# Side-chain substitutions in a minibinder for an Acinetobacter CENP-V/GFA protein

The target is a CENP-V/GFA domain-containing protein from Acinetobacter.

Target sequence: MFGQCLCGSVQFETNIHPEQITVCHCSMCRKWGGGPSLTLEVTDHLKVTGEKSIGKYASSEWAARYFCKECGTNLYYKLNEREYYSLNAQLFELPEQAKIHLEIYVDHKPAYYPFLSSAKQMTEQDVIELFSSEN

Starting binder sequence: GNLVIQLRRVFKAADNPRTAIRNGLRALARALGESLEEADREAERAIERVERMSPEERREFFRRLLDYLERRLREFERRNQ

The two are predicted to dock like this:
């Protein structure tokens, strides 16, 4: 599947699962993008074109957030030195069957913006507890 | 479920070093069926060290922490699948 920033200077090719959009309501995502982040998680086979137009902000000691230097489009969150990309899902022209399958950190969502989905919802504690066998 | 992917989600939402260390070690302890109280004590000791580190030292610490957590989770998945 093909995706790009607003101006097209940065382009992506990857295999994505459009049925697996994850929404993160955490405060860093909300501050960065002006709302919850709608993402597609990619762990391999990400081809990037236009890397010289990519800006980086080291948002923590373990990760950075990347954006297009030409148009400001937020591109992805990435763990340092790891093949884990949380791509802005809106970079892609998503098919009709695309759906939100998971919301995380719903307990961090401010009350003033209702978010209506049929997706599985996870609090911060629920994310931690996923490690305990029920997966 | 891929435990390493889930660990990475824990770090994605952490907005400070204390939260990242505490939740990462709790996630490992949960996966292995180990004491959360011991994990919290280990986390507090690590947090105290990290608070004395330079920014460059902190980045290296988290690189090593993620290497450690992912290795332990992969070893567990291998032995229990």
């Amino acid at each position: 599947m093909f995706g790009q920033c607003l101006c097209g200077s940065v382009q992506f090719e990857t295999n994505i699962h459009p049925e697996q959009i994850t929404v993160c309501h955490c405060s860093m995502c909300r501050k960065w993008g002006g709302g919850p982040s709608l993402t597609l998680e990619v762990t391999d086979h990400l081809k990037v074109t236009g890397e010289k137009s990519i800006g980086k902000y080291a948002s923590s000691e373990w990760a950075a957030r990347y954006f297009c230097k030409e148009c400001g489009t937020n591109l992805y969150y990435k763990l340092n030195e790891r093949e884990y990309y949380s791509l802005n899902a809106q970079l892609f022209e998503l098919p009709e069957q695309a759906k939100i399958h998971l919301e995380i950190y719903v307990d961090h969502k401010p009350a003033y913006y209702p978010f209506l989905s049929s997706a599985k919802q996870m609090t911060e504690q629920d994310v931690i507890e996923l490690f305990s066998s029920e997966n | 479920g891929n435990l390493v992917i889930q660990l990475r989600r824990v770090f994605k939402a952490a907005d400070n070093p204390r939260t990242a260390i505490r939740n990462g070690l709790r996630a490992l302890a949960r996966a292995l069926g180990e004491s959360l109280e011991e994990a919290d004590r280990e986390a507090e000791r690590a947090i105290e060290r990290v608070e004395r580190m330079s920014p460059e030292e902190r980045r290296e610490f988290f690189r090593r922490l993620l290497d450690y957590l992912e290795r332990r989770l992969r070893e567990f998945e291998r032995r229990n699948q």

All structures and binding outcomes here are computed and have yet to be tested by experiment.

## Trial 1

The substitution p.Ala20Ser adds a hydroxyl to a residue in binder helix 2 that rests against target Trp62. The variant ranks level with the starting design, which remains the current lead. Serine keeps the contact, probably because it is only a little larger than alanine.

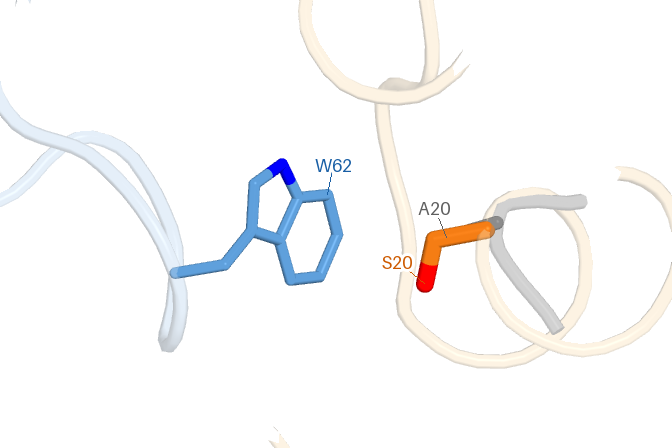
The p.Ala20Ser substitution beside target Trp62, with the old side chain in gray, the new one in orange and target residues in blue. The close-ups each come from a single predicted structure, whose polar contacts are dashed; some don't hold up in repeat predictions, and the text doesn't count them.

## Trial 2

Pro17, in binder helix 2, only grazes target Glu61 and Trp62 before p.Pro17Trp. There is no predicted change, and the substitution is dropped. Tryptophan packs against both residues, but binder Arg58 loses Glu61, so one contact may simply replace another.

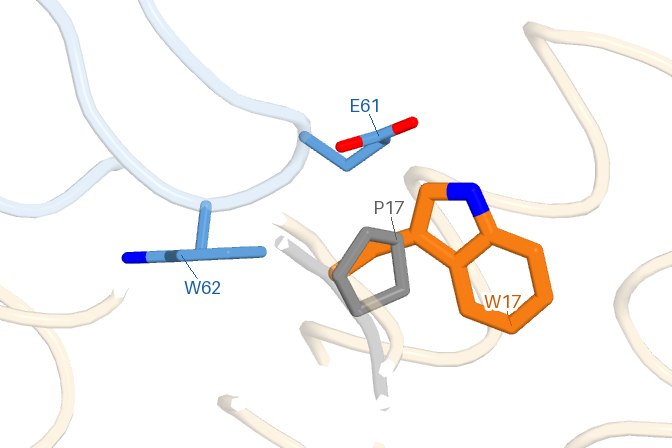
The p.Pro17Trp substitution with target Glu61 and Trp62.

## Trial 3

In binder helix 1, p.Gln6Asn shortens an amide side chain lying against target Leu130 and Phe131. This design ranks higher and becomes the current lead. Asparagine keeps both contacts, while binder Ile5 gains target Glu41 and binder Arg63 gains a backbone hydrogen bond with target Arg82. The shorter residue may let the binder settle more closely.

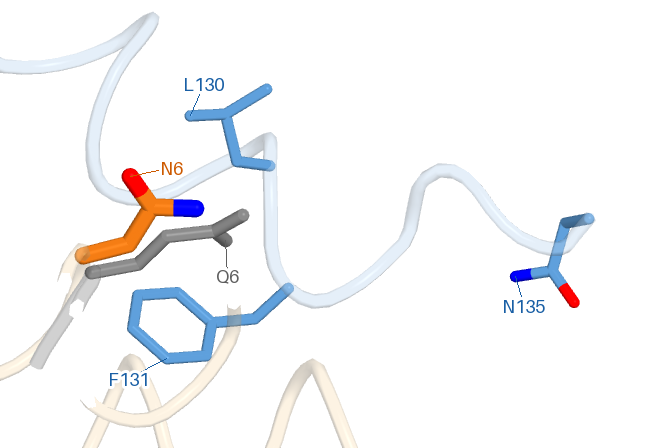
The p.Gln6Asn substitution with target Leu130, Phe131 and Asn135.

## Trial 4

Binder Lys12, in helix 1, packs against target Tyr77 and Ser86 and hydrogen-bonds to the latter; p.Lys12Met removes its charge. The result ranks alongside the current lead and is not kept. Methionine gives up Ser86, but contacts target Tyr77, Lys78, Leu79 and Tyr84 and has a backbone hydrogen bond with Tyr77. Wider packing plausibly offsets the lost polar interaction.

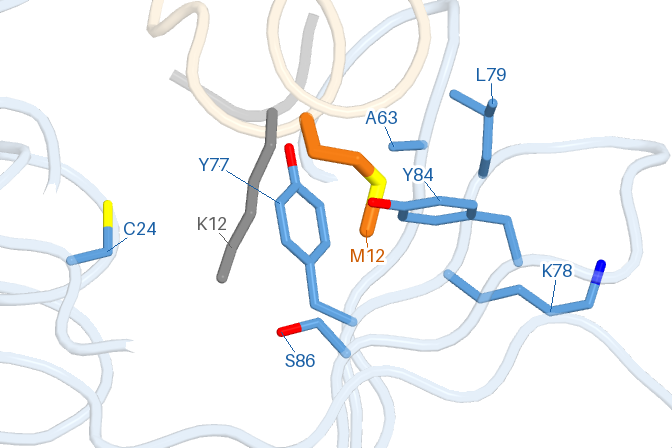
The p.Lys12Met substitution with target residues including Tyr77, Leu79, Tyr84 and Ser86.

## Trial 5

With p.Ala20Gln, a long polar side chain replaces the binder methyl group facing target Trp62. The predicted loss is large, and alanine stays. Glutamine still touches Trp62, but the two contacts gained in trial 3 disappear as others form at binder Phe11 and Lys12. Since serine is tolerated, size is a likelier problem than polarity.

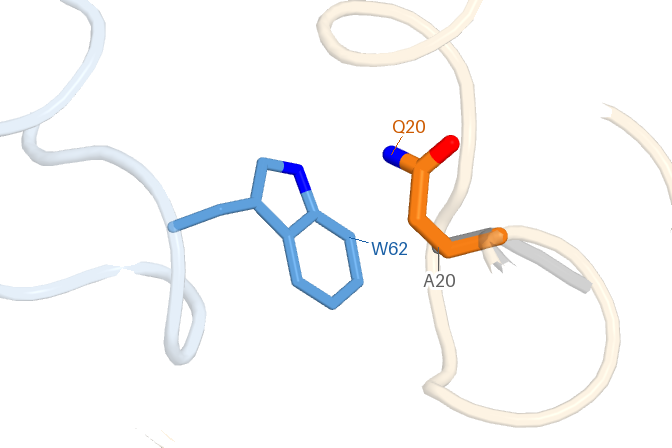
The p.Ala20Gln substitution with target Trp62.

## Trial 6

Asp67 in binder helix 4 forms a salt bridge with target Arg82, and p.Asp67Gln makes the position neutral. The variant scores below the current lead and is discarded. Glutamine hardly reaches Arg82, and binder Arg63 loses its backbone hydrogen bond with the same residue. The charge pair probably helps hold this helix against the target loop.

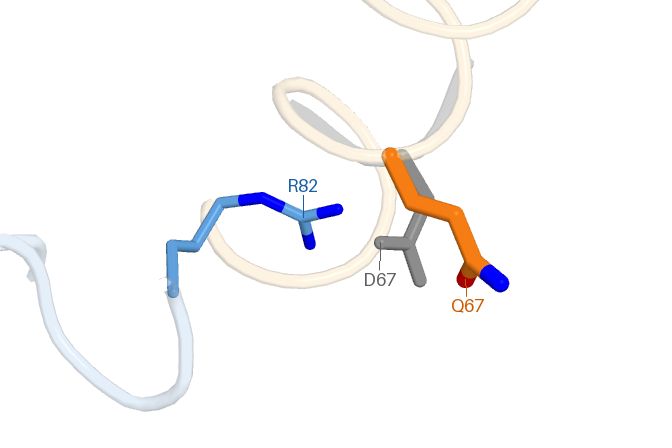
The p.Asp67Gln substitution with target Arg82.

## Trial 7

The substitution p.Arg8Tyr changes a residue in binder helix 1 that packs against target Leu79 and Tyr84. A predicted gain makes this the current lead. Tyrosine retains both partners and adds target Arg82, although binder Ile5 loses target Glu41. The ring likely suits this hydrophobic patch, and it removes a positive charge that lies near Arg82 in the starting design.

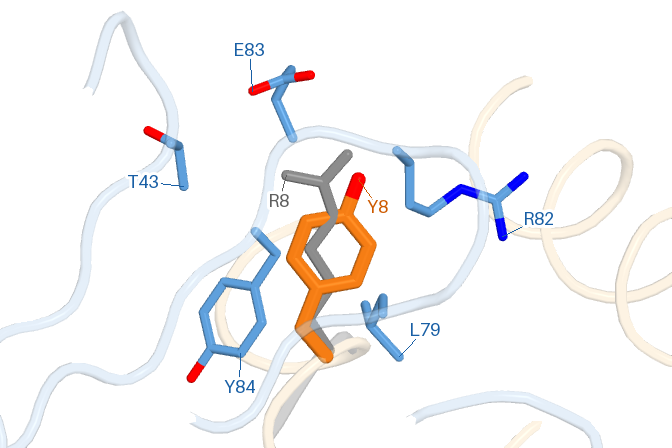
The p.Arg8Tyr substitution with target residues including Leu79, Arg82 and Tyr84.

## Trial 8

Two neighbors in binder helix 1 change in p.Val10Tyr/p.Phe11Ile. Val10 lightly brushes target Tyr105, Val127, Ile128 and Phe131, while Phe11 has packing and a backbone hydrogen bond with target Trp62. The pair ranks far lower and is rejected.

Tyr10 packs against Val127 and Ile128 and has a backbone hydrogen bond with Tyr105. Ile11 still touches Trp62, without the hydrogen bond, and binder Tyr8 and Arg9 lose contacts. Crowding at position 10 or the missing ring at 11 could be responsible; this trial cannot separate them.

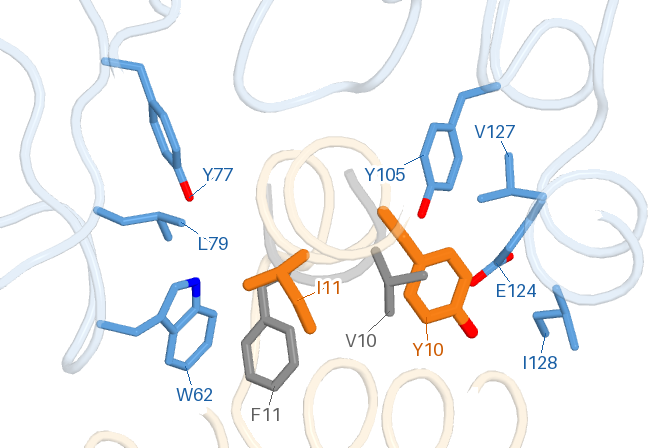
The p.Val10Tyr/p.Phe11Ile substitutions with target residues including Trp62, Tyr105, Val127 and Ile128.

## Trial 9

In p.Asp15Pro/p.Ala27Met, binder loop residue Asp15 starts against target Met28, and Ala27 in helix 2 against target Phe131. The combination scores above the current lead and replaces it.

Pro15 keeps Met28, and Met27 packs against target Ile128. Binder Asn6 moves to target Val127 and, like binder Leu7, loses Phe131. Proline may stiffen the loop and better match a nonpolar neighbor, while methionine may improve hydrophobic packing, but neither is tested alone.

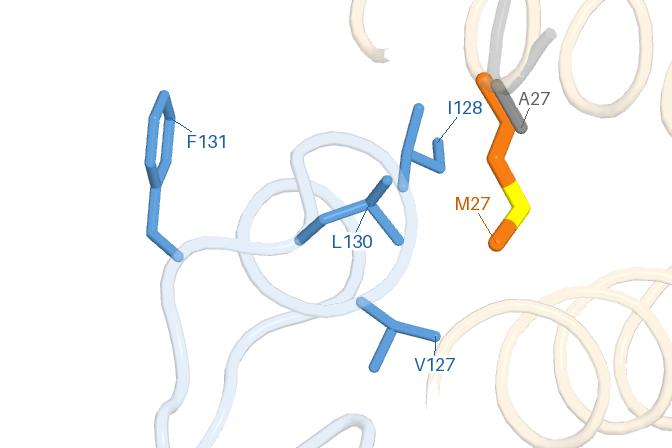
The p.Ala27Met substitution with target Val127, Ile128, Leu130 and Phe131.

## Trial 10

The pair p.Ile5Tyr/p.Asn23Ile spans binder helices 1 and 2. Ile5 makes only glancing contact with target Glu41 and Thr43; Asn23 hydrogen-bonds to target Glu124 and packs against Ile128. A large predicted loss follows, so neither is kept.

The binder shifts on the target. Tyr5 hydrogen-bonds to Glu41 and contacts target Thr43 and Tyr84, while Ile23 retains Ile128 but cannot hydrogen-bond through its side chain. Either added bulk or the lost Glu124 bond might displace the binder.

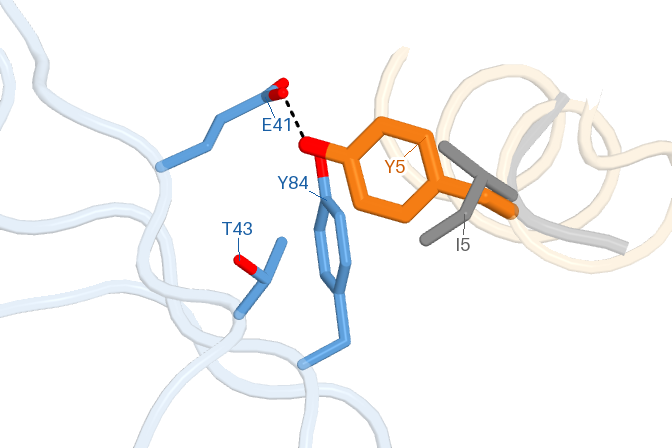
The p.Ile5Tyr substitution with target Glu41, Thr43 and Tyr84, the old binder laid onto the new pose.

## Trial 11

Before p.Met27Leu/p.Arg59Asn, binder Met27 packs against target Ile128, and Arg59 in helix 4 against target Glu61. The ranking holds steady, as does the current lead. Leucine preserves the hydrophobic contact, whereas asparagine scarcely reaches Glu61. Unless the effects cancel, both positions appear to allow some variation.

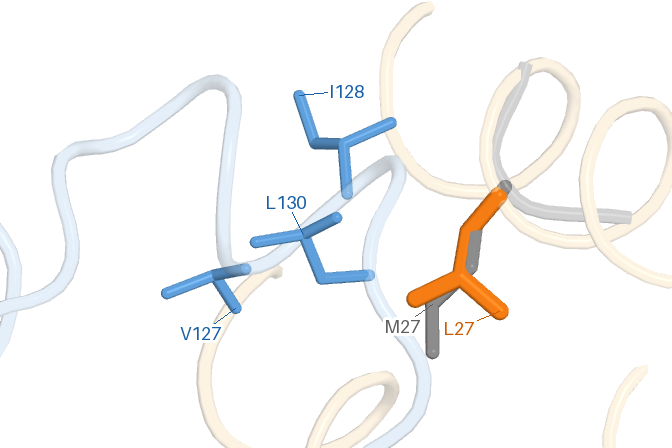
The p.Met27Leu substitution with target Val127, Ile128 and Leu130.

## Trial 12

The substitution p.Tyr8Ile removes the binder ring that contacts target Leu79, Arg82 and Tyr84. It ranks lower, and tyrosine is retained. Isoleucine keeps Leu79 and Tyr84 but exchanges Arg82 for target Tyr77. Among other rearrangements, binder Arg9 loses its salt bridge with target Glu41. Hydrophobicity alone seems insufficient here; the ring's shape and reach probably matter.

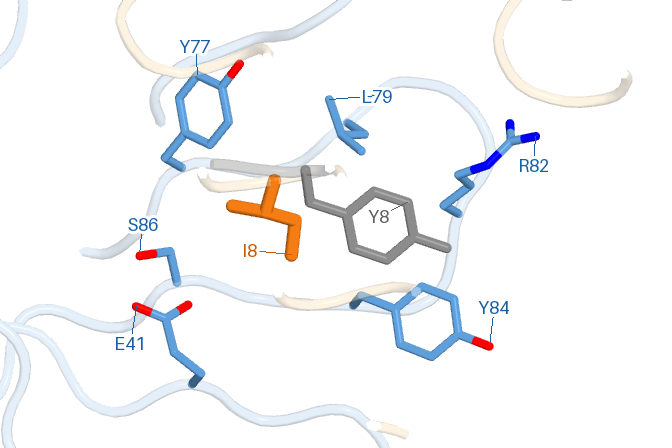
The p.Tyr8Ile substitution with target residues including Tyr77, Leu79, Arg82 and Tyr84.

## Trial 13

Near the start of binder helix 1, p.Leu3Tyr replaces a side chain touching target Leu130. The variant scores about the same as the current lead and is set aside. Tyrosine keeps Leu130, and binder Ile5 regains target Glu41. The ring finds no additional partner, which may explain the neutral result.

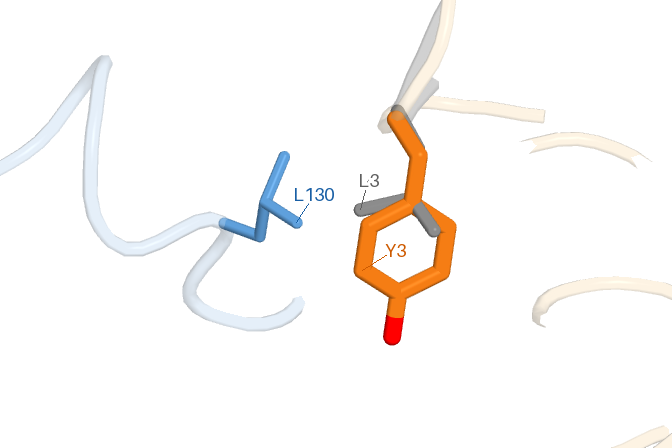
The p.Leu3Tyr substitution with target Leu130.

## Trial 14

In p.Tyr8Ile/p.Val10Phe, binder Tyr8 again starts against target Leu79, Arg82 and Tyr84, and Val10 just skims target Tyr105, Val127 and Ile128. This design scores far below the current lead and is dropped.

Ile8 repeats its contacts from trial 12, while Phe10 packs against Ile128 and has a backbone hydrogen bond with Tyr105. The loss exceeds that of p.Tyr8Ile alone, implicating phenylalanine. Together with trial 8, this suggests that position 10 has too little room for a ring.

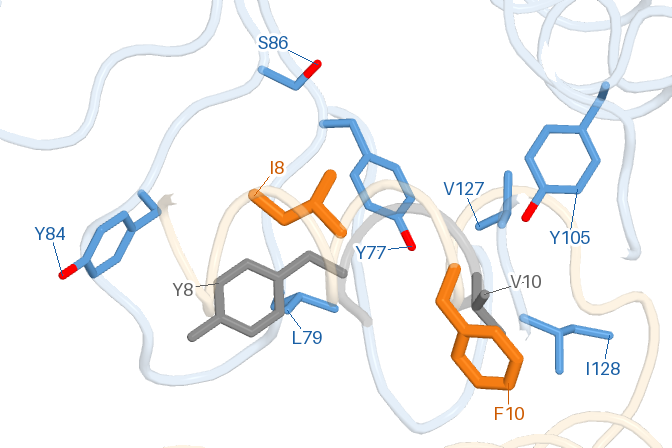
The p.Tyr8Ile/p.Val10Phe substitutions with target residues including Leu79, Tyr84, Tyr105 and Ile128.

## Trial 15

Binder Phe62, in helix 4, lies against target Glu61 and Trp62, and p.Phe62Tyr gives it a hydroxyl. With neither a predicted gain nor a loss, the current lead stands. Both contacts persist, though binder Pro15 and Arg59 lose theirs. The shared ring probably does the useful packing.

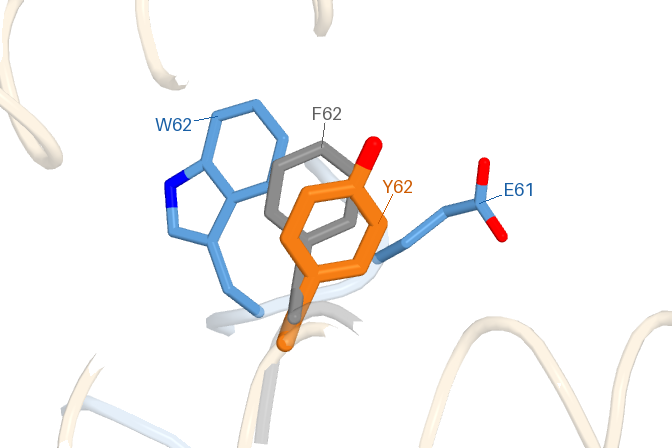
The p.Phe62Tyr substitution with target Glu61 and Trp62.

## Trial 16

The substitution p.Phe11Tyr alters the binder residue that has both packing and a backbone hydrogen bond with target Trp62. It ranks on a par with the current lead and is not adopted. Both interactions survive, and binder Leu66 picks up target Arg82. Either aromatic side chain appears to fit.

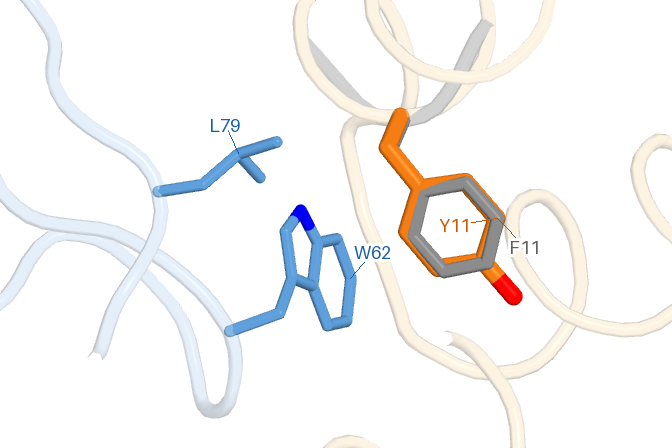
The p.Phe11Tyr substitution with target Trp62 and Leu79.

## Trial 17

With p.Leu3Met, a more flexible side chain replaces the binder leucine beside target Leu130. The ranking is essentially unchanged, so leucine stays. Methionine makes the same contact, as tyrosine does, suggesting a loose fit at this position.

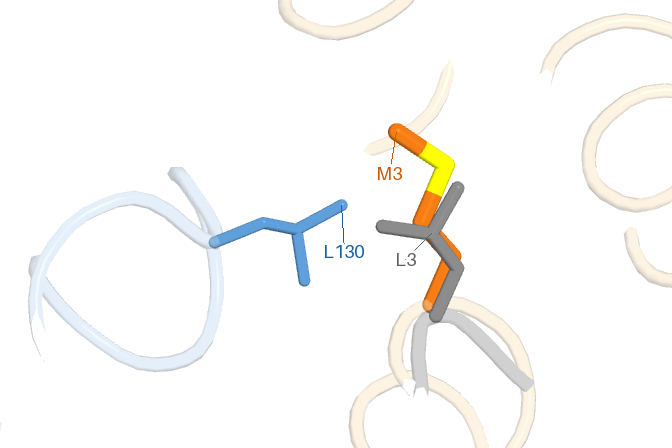
The p.Leu3Met substitution with target Leu130.

## Trial 18

Binder Asn2, at the beginning of helix 1, is only marginally in contact with target Asn135 before p.Asn2Pro. The variant scores level with the current lead and is not carried forward. Proline packs against target Phe131. It is commonly tolerated in a helix's first turn, and this peripheral contact seems to add little.

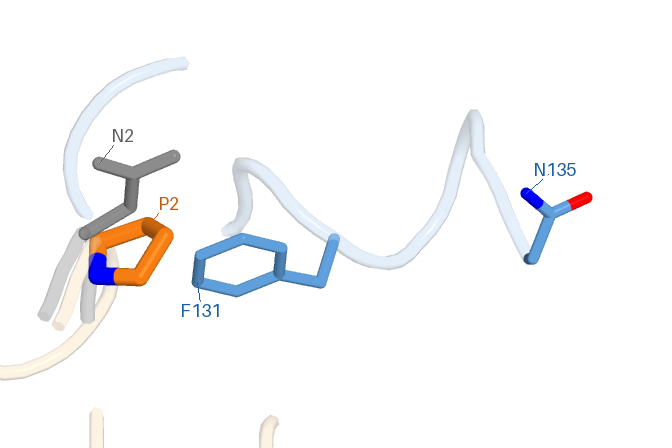
The p.Asn2Pro substitution with target Phe131 and Asn135.

## The final design and what the predictions favor

The best design comes from trial 9 and carries p.Gln6Asn/p.Arg8Tyr/p.Asp15Pro/p.Ala27Met. It ranks far higher than the starting design, with a confidently predicted interface.

Final binder sequence: GNLVINLYRVFKAAPNPRTAIRNGLRMLARALGESLEEADREAERAIERVERMSPEERREFFRRLLDYLERRLREFERRNQ

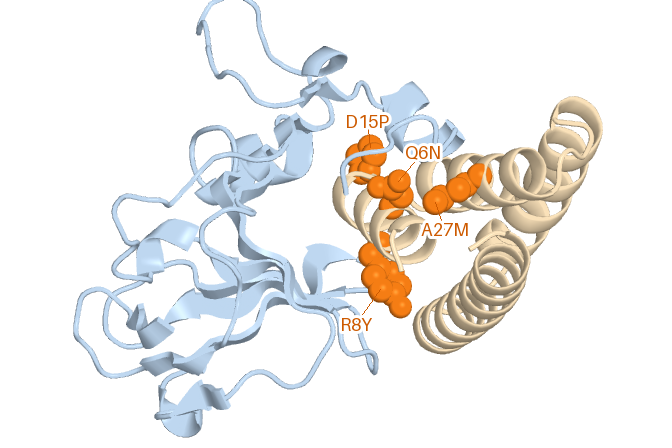
The final complex, with the target in pale blue, the binder in pale orange and side chains that differ from the start as orange spheres.

The predictions favor surrounding target Trp62 with aromatic rings at binder positions 11 and 62 and a small residue, alanine or serine, at 20. On the patch formed by target Leu79, Arg82 and Tyr84, tyrosine at binder position 8 is preferred to arginine or isoleucine. Against the target's C-terminal helix, the preferred design has asparagine at binder position 6 and methionine at 27, where leucine also appears acceptable. Methionine's benefit is seen only together with Pro15, which rests on target Met28.

Among the polar contacts, the best evidence supports an acidic residue at binder position 67 facing target Arg82. The model also pairs binder Arg9, Asn23, Arg63 and Glu70 with target Glu41, Glu124, Glu81 and Arg82, respectively, though none is tested alone.

The predictions disfavor a long side chain at binder position 20, a ring at 10, neutralizing 67, and the p.Ile5Tyr/p.Asn23Ile pair. The substitutions tried at positions 2, 3, 12 and 17 make little difference, even when they add contacts.